The binder covered a run of β-strands and adjoining loops on an allene oxide cyclase barrel-like domain-containing protein from Streptomyces, together with the target's N-terminal segment. This surface mixed nonpolar side chains and exposed backbone with a few charged residues.

Target sequence: MNLLRPKGALAVGALALSAAMLTPATAMATEEATPGGGKVLDIVSQTTGAFGVPPAAVAGTQFGFTGVNYLYDTGKPFGTHGVQCLIMAVEAPDVVSQCIETFDTPRGQITVQGIKTDRGNRQPDEFTEAVTGGTGHYAHVTGYADFSRLDVSSYRVVFHLRNVK

Starting design, an 83-residue minibinder: MKRTTLPPIIKTSKNGNKYLFEVMLYSDEDTGKVLAVELMIFKFDEKKGWFEFVAFADADIAPDAKFDLDEILNEAIKQVEAL

Modelled complex:
Amino acid sequence: MNLLRPKGALAVGALALSAAMLTPATAMATEEATPGGGKVLDIVSQTTGAFGVPPAAVAGTQFGFTGVNYLYDTGKPFGTHGVQCLIMAVEAPDVVSQCIETFDTPRGQITVQGIKTDRGNRQPDEFTEAVTGGTGHYAHVTGYADFSRLDVSSYRVVFHLRNVK
Amino acid sequence: MKRTTLPPIIKTSKNGNKYLFEVMLYSDEDTGKVLAVELMIFKFDEKKGWFEFVAFADADIAPDAKFDLDEILNEAIKQVEAL
Repeated sequence: MNLLRPKGALAVGALALSAAMLTPATAMATEEATPGGGKVLDIVSQTTGAFGVPPAAVAGTQFGFTGVNYLYDTGKPFGTHGVQCLIMAVEAPDVVSQCIETFDTPRGQITVQGIKTDRGNRQPDEFTEAVTGGTGHYAHVTGYADFSRLDVSSYRVVFHLRNVK
Repeated sequence: MKRTTLPPIIKTSKNGNKYLFEVMLYSDEDTGKVLAVELMIFKFDEKKGWFEFVAFADADIAPDAKFDLDEILNEAIKQVEAL
């Protein structure tokens, strides 16, 4: 049996996103307005590469991931992202990492950061990061982003933004 | 289903290559039976001294089949080394 995901394995995840697209949606804005005056950007962040993964967690070392983004509701490509994490402490089974992530979107960049504690794994199933800034359309943004793991390769990322142009 | 993320697993192939696996198990909540496995596969780069991404992998476990993670990981290595 072939175990390896073929090129376009996100096509299976994109089919799930395409199922969401089959609902009769109003033309979805990239960022959806909220009653409180903020905006929500809802994406899928899929890992396509990684570097610096150490054989064992060692405080003071770095690792990172790269990947692609899709709009959650439409499945349309929405740029790329990069993650860089520094291992701050290792108290087995806990590993504490400080991470910075930049989403390089067609409308500008959004940066987020946070600290995560994980029990032998590098990324927990759910976490929140603070929005630290942006460029272009996002030049003055503040807020936070909620991450929810979809599978081994992907997170749903929901940005709760203020001051979007 | 219930997702369980395992600590990383390192294996050395017969060709001497080292692999690191990030493993997610998907189990039936009523029976506890593992029904699917997802893998993120890394290969050790001797020059850089770290693991680099190779591929994702999936295995579905038939309801009447026995679950053997070690066999699945060895099969994944076999397929990676055949590329």

Nothing was measured at the bench, so all structures and binding outcomes were predictions. Each mutant was built on, and compared with, the best design up to that point, called the parent. All replacements were in the binder.

The first mutant carried E22A in strand 3, where the glutamate only grazed target V152. Here the replacement lowered predicted binding sharply. Alanine kept that marginal contact, but binder R3 lost its salt bridge with target D125 and its packing against R149. The longer side chain may have supported the interface indirectly.

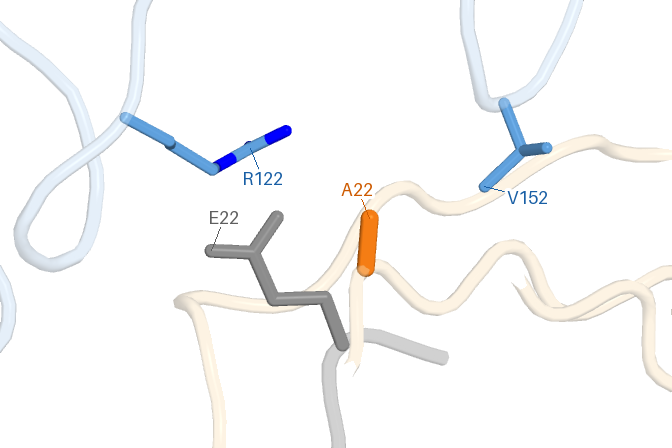
E22A is shown with target R122 and V152, with the old side chain in gray, the new one in orange and target residues in blue. Throughout, dashed lines are the polar contacts of just the one model drawn; the text follows the consensus of the predictions, so the two can differ.

L6Y/F42Y changed a loop leucine that brushed target N121 and a strand 4 phenylalanine resting on target A50 and V53. Relative to the parent, this mutant was predicted to bind worse. Y6 only skimmed target R122, and Y42 kept the same partners, while binder E38 lost its salt bridge with target R5. That loss may have mattered, but neither tyrosine could be singled out.

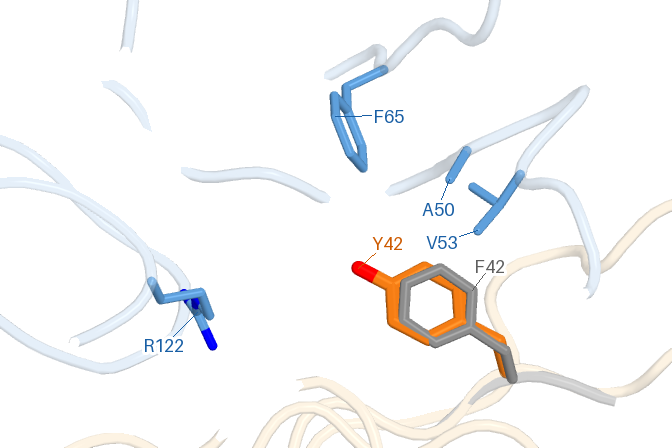
F42Y is shown with target A50, V53, F65 and R122.

R3K replaced a strand 1 arginine that paired with target D125, lay against R149 and hydrogen-bonded to the R149 backbone. Introducing lysine was expected to weaken binding greatly. K3 exchanged those contacts for a hydrogen bond to the target L150 backbone. Positive charge alone seemed insufficient, perhaps because arginine's broad guanidinium group can engage several partners at once.

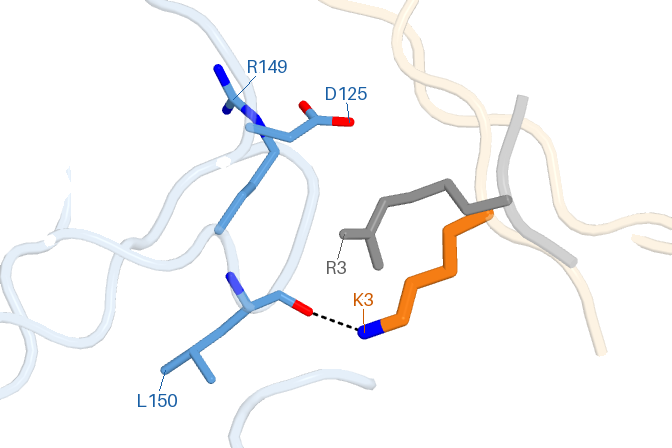
R3K is shown with target D125, R149 and L150.

E22R/E38I removed two glutamates, one near target V152 and one in strand 4 that paired with target R5, packed against D151 and V152, and hydrogen-bonded to the V152 backbone. If tested, the mutant would be expected to fall far behind the parent. No reliable bound arrangement emerged. Isoleucine could not have kept the polar bonds of E38, although its effect was inseparable from the charge reversal at position 22.

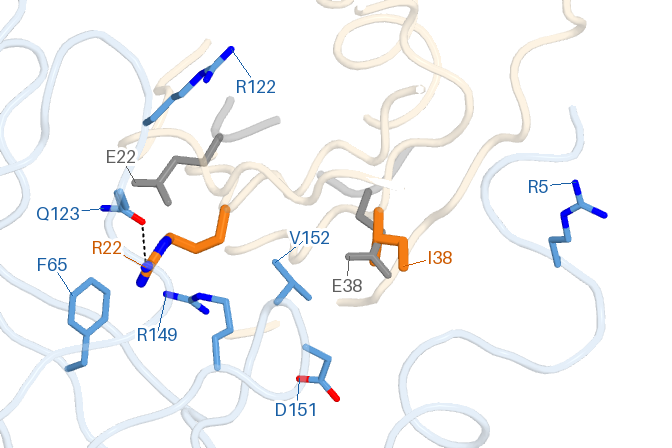
E22R/E38I is shown with nearby target residues, including R5, R149, D151 and V152.

R3G/A57M removed the arginine side chain that reached target D125 and R149, and enlarged a strand 5 alanine lying against target L3 and L4. Calculations indicated that the pair strongly disfavored complex formation. The binder shifted, neither new residue held a steady contact, and binder F56 lost its backbone pairing with target R5. Both the missing arginine and crowding by methionine could have contributed.

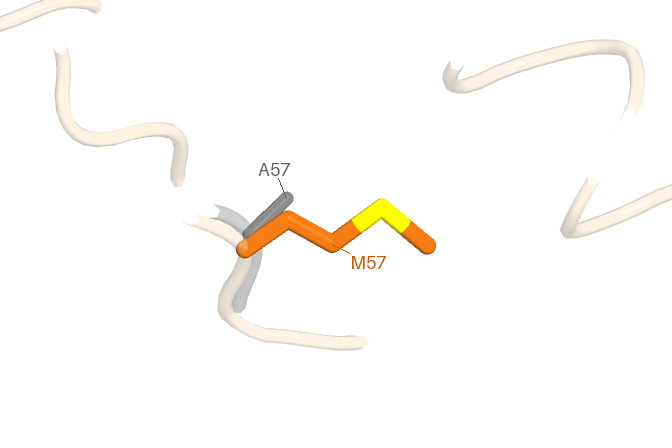
A57M is shown with the old binder laid onto the new pose.

V23T altered a strand 3 valine with no persistent target contact. Predicted affinity decreased greatly against the parent. Threonine also stayed clear of the target, while packing was lost between binder M40 and target F65 and between binder F56 and target V152. Direct contacts did not explain the drop, though a hydroxyl here might have disturbed the binder's own fold.

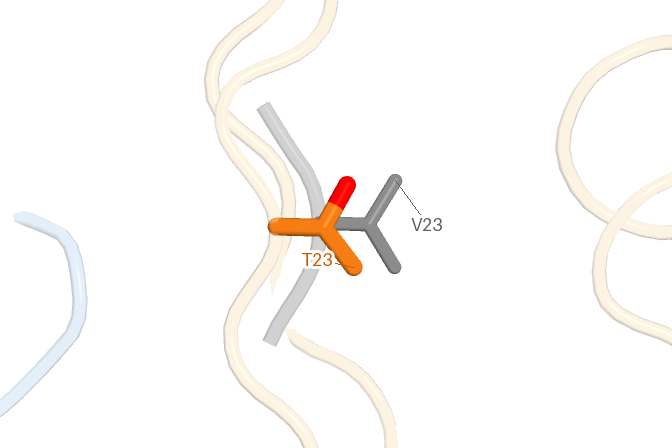
V23T is shown in close-up.

F51V/A57V changed two strand 5 residues. Binder F51 had paired its backbone with target V53 and packed against V53 and P55, while binder A57 had touched target L3 and L4. Here the replacements lowered modelled binding severely, leaving no dependable placement of the binder. Losing the ring or crowding the target's N-terminal segment were possible causes.

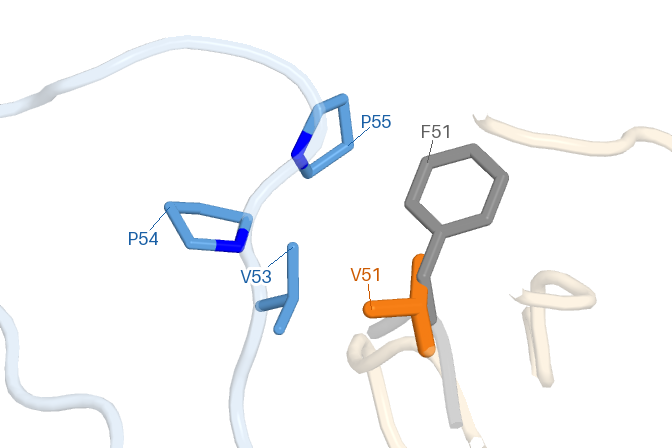
F51V is shown on the earlier design's pose, with target V53, P54 and P55.

R3Q/E22K replaced the arginine held by target D125 and R149 and the glutamate beside target V152. Relative to the parent, the mutant was computed to bind far worse. Q3 hydrogen-bonded to the target L150 backbone, and K22 made only glancing contact with target F65, Q123 and V152. The missing salt bridge was a plausible cause, though the lysine may have added its own cost.

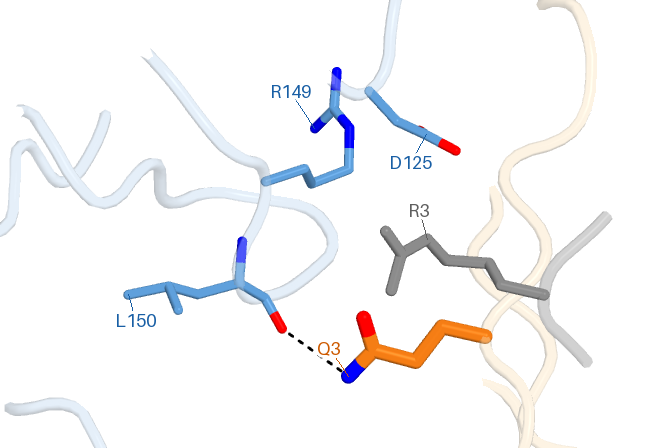
R3Q is shown with target D125, R149 and L150.

R3H changed only the arginine that engaged target D125 and R149. Introducing histidine reduced predicted binding steeply. H3 scarcely reached D125 and made no contact with R149. Being shorter and mostly uncharged at neutral pH, it probably could not do the arginine's job.

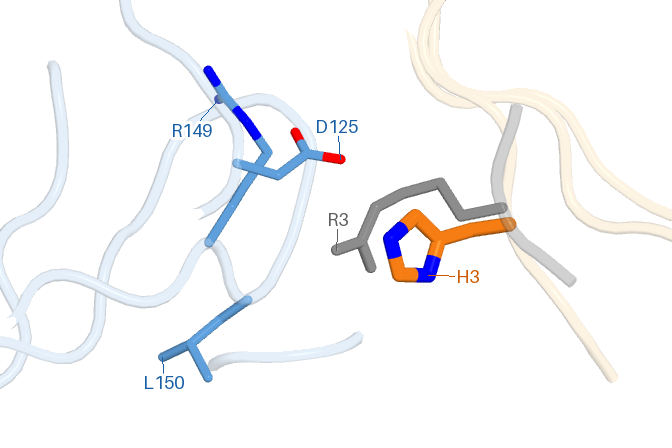
R3H is shown with target D125, R149 and L150.

P7W/M40S replaced a loop proline that had no stable target contact and a strand 4 methionine that rested on target F65. If tested, this mutant would be expected to come out ahead, and it succeeded the starting design as parent. W7 hydrogen-bonded to the target P54 backbone and settled among target P54, A57, F63, I87 and V95, while S40 hydrogen-bonded to target S153. The binder shifted, bringing its P8 and L20 against target V53. Burial of the large indole ring in a nonpolar patch was a likely benefit, but neither replacement was tried alone.

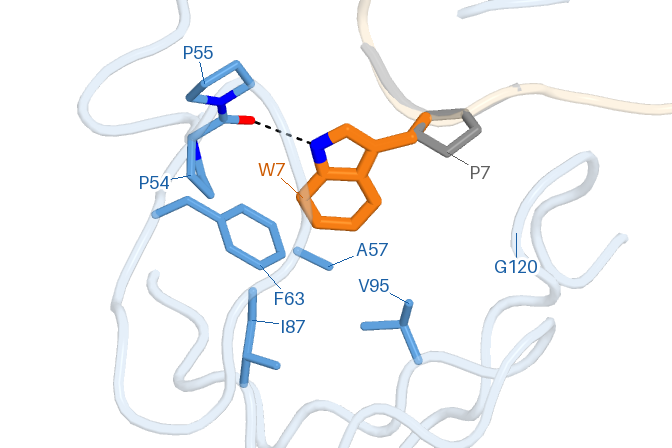
P7W is shown with the old binder laid onto the new pose, among target residues including P54, A57, F63, I87 and V95.

L20R/E75L changed a strand 3 leucine lying on target V53 and a helix glutamate lying on target L3. Calculations indicated that these replacements heavily disfavored the complex. Both positions kept their partners, and R20 also reached target A50, but binder F51 lost its packing on A50 and binder W7 left target I87. A charged group may have suited this nonpolar area poorly, although E75L could have shared responsibility.

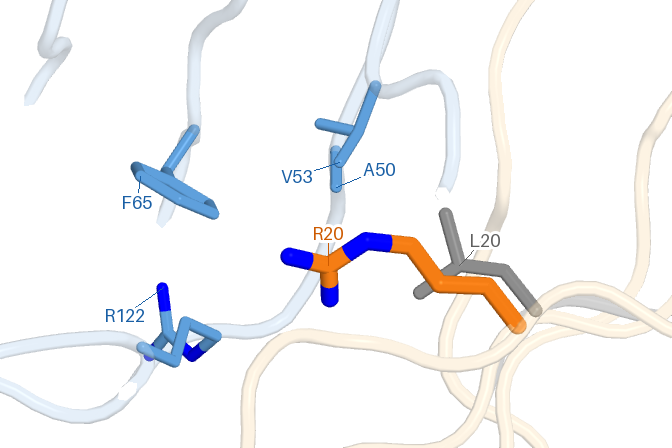
L20R is shown with target A50, V53, F65 and R122.

F42M replaced a ring that now lay across target T47, T48 and G49. Computed affinity was roughly maintained, and the parent was kept. Methionine covered the same residues, suggesting that a flexible nonpolar chain could stand in for the ring. Binder W7 gained contact with target D118 while losing target A57 and its hydrogen bond to P54.

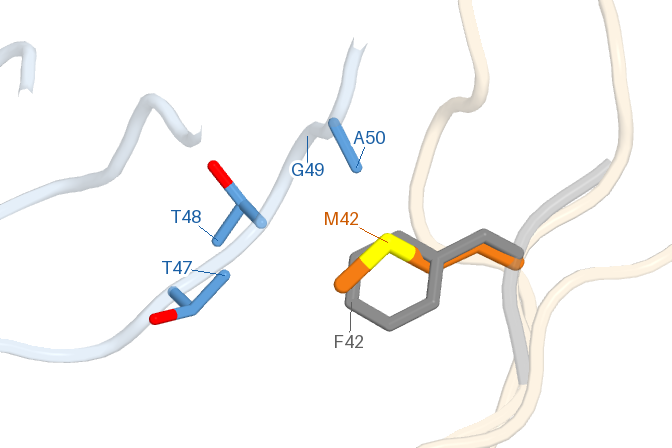
F42M is shown with target T47, T48, G49 and A50.

M24F/F51I altered a strand 3 methionine nestled against target R149, D151 and V152, and the phenylalanine that now met target A50 through packing and backbone pairing. Here predicted binding fell drastically, and no trustworthy complex was obtained. A rigid ring may have fitted poorly at position 24. Alternatively, as was possible with valine earlier, a smaller branched residue may have been inadequate at position 51.

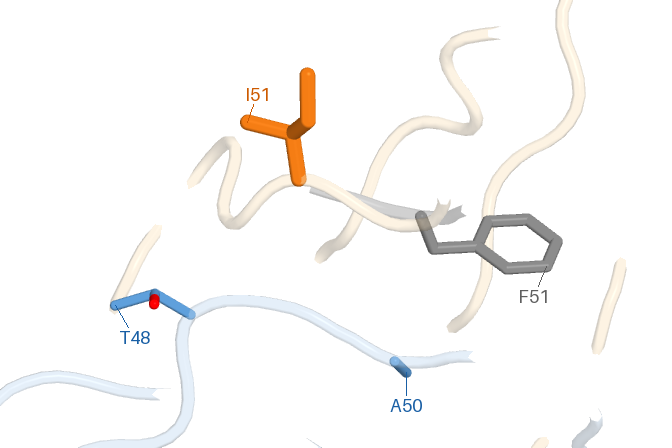
F51I is shown on the earlier design's pose, with target T48 and A50.

R3H/P8Y changed the arginine bonded to target D125 and R149 and a loop proline touching target V53. Relative to the parent, the mutant was predicted to bind much worse. Y8 kept V53 and added packing on target F65 and Q123, with a hydrogen bond to Q123. However, H3 hardly touched D125, and binder W7 lost target P54 and I87. Since R3H had been costly alone, the tyrosine's own effect remained uncertain.

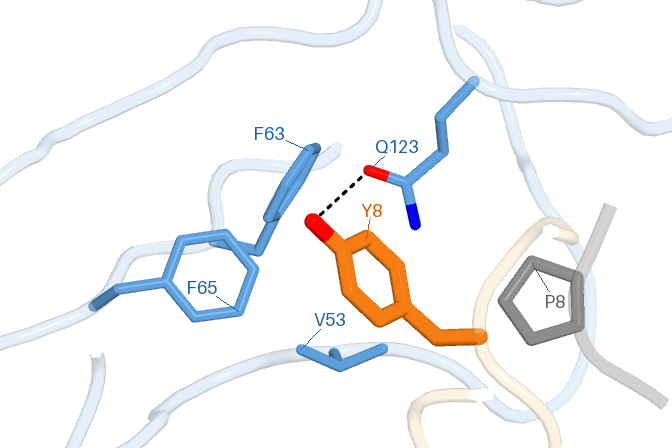
P8Y is shown with target V53, F63, F65 and Q123.

E22M replaced a glutamate that, in this parent, leaned on target S153. Introducing methionine raised predicted binding, and the mutant became the parent. M22 kept S153 and added target T47 and F65, the latter once covered by binder M40. A long, uncharged chain probably suited this partly nonpolar spot, offering reach that alanine lacked, although alanine had been tried before the binder shifted.

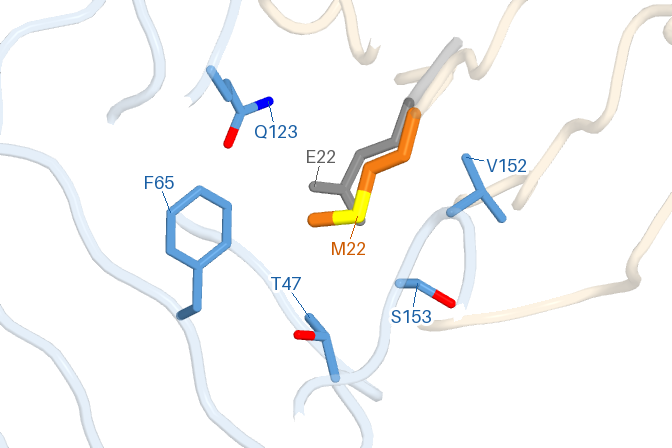
E22M is shown with target T47, F65, Q123, V152 and S153.

L83Q changed the binder's C-terminal leucine, which sat against target L4. If tested, it would be expected to come out about level with the parent, and it was not carried forward. Glutamine only brushed L4, while binder D58 gained packing against target R5. The terminal contact was probably either minor or compensated.

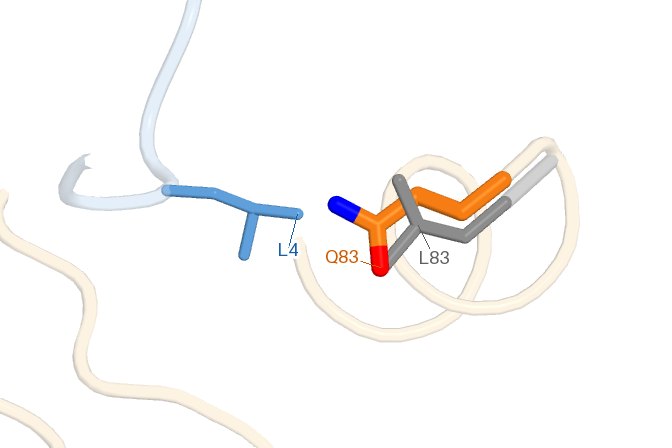
L83Q is shown with target L4.

The best design overall carried P7W/E22M/M40S and was predicted to bind better than the start, with a confidently modelled interface.

Final sequence: MKRTTLWPIIKTSKNGNKYLFMVMLYSDEDTGKVLAVELSIFKFDEKKGWFEFVAFADADIAPDAKFDLDEILNEAIKQVEAL

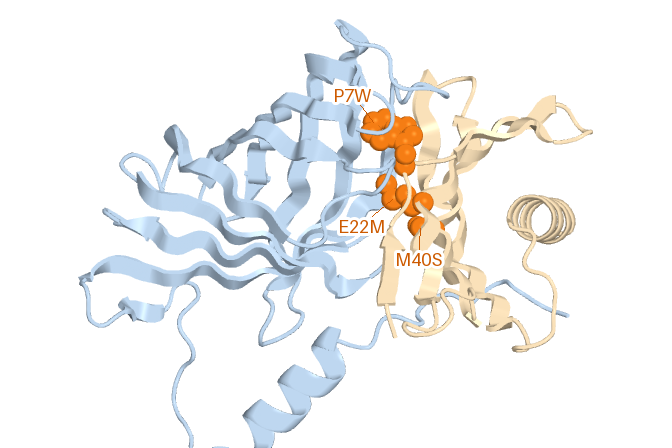
The whole final complex is shown with the target in pale blue, the binder in pale orange and the P7W/E22M/M40S side chains as orange spheres.

Taken together, the predictions favored a binder that combined backbone pairing with well-placed nonpolar side chains. In the final model, binder F51, F53, F56 and D58 paired with the backbone of target A50, T48, R5 and L3, respectively. Acidic binder residues E38 and D58 held target R5, and binder Q79 hydrogen-bonded to the target's N-terminal backbone. The favored additions were tryptophan at binder position 7, against target P54, F63 and I87, jointly with a small polar serine at 40, followed by methionine at 22. Arginine remained preferred at binder position 3, although the final model showed only its hydrogen bond to the target R149 backbone, without the D125 salt bridge.

The predictions tolerated methionine at binder position 42 and glutamine at 83, and argued against replacing R3, shortening position 22 to alanine or putting threonine at 23. They also disfavored the L6Y/F42Y and L20R/E75L pairs, and mutants that lost binder E38 or F51, enlarged binder A57, or placed a ring at 24 or a positive charge at 22. Those last cautions came only from double mutants, so the cost of each individual replacement remained unknown.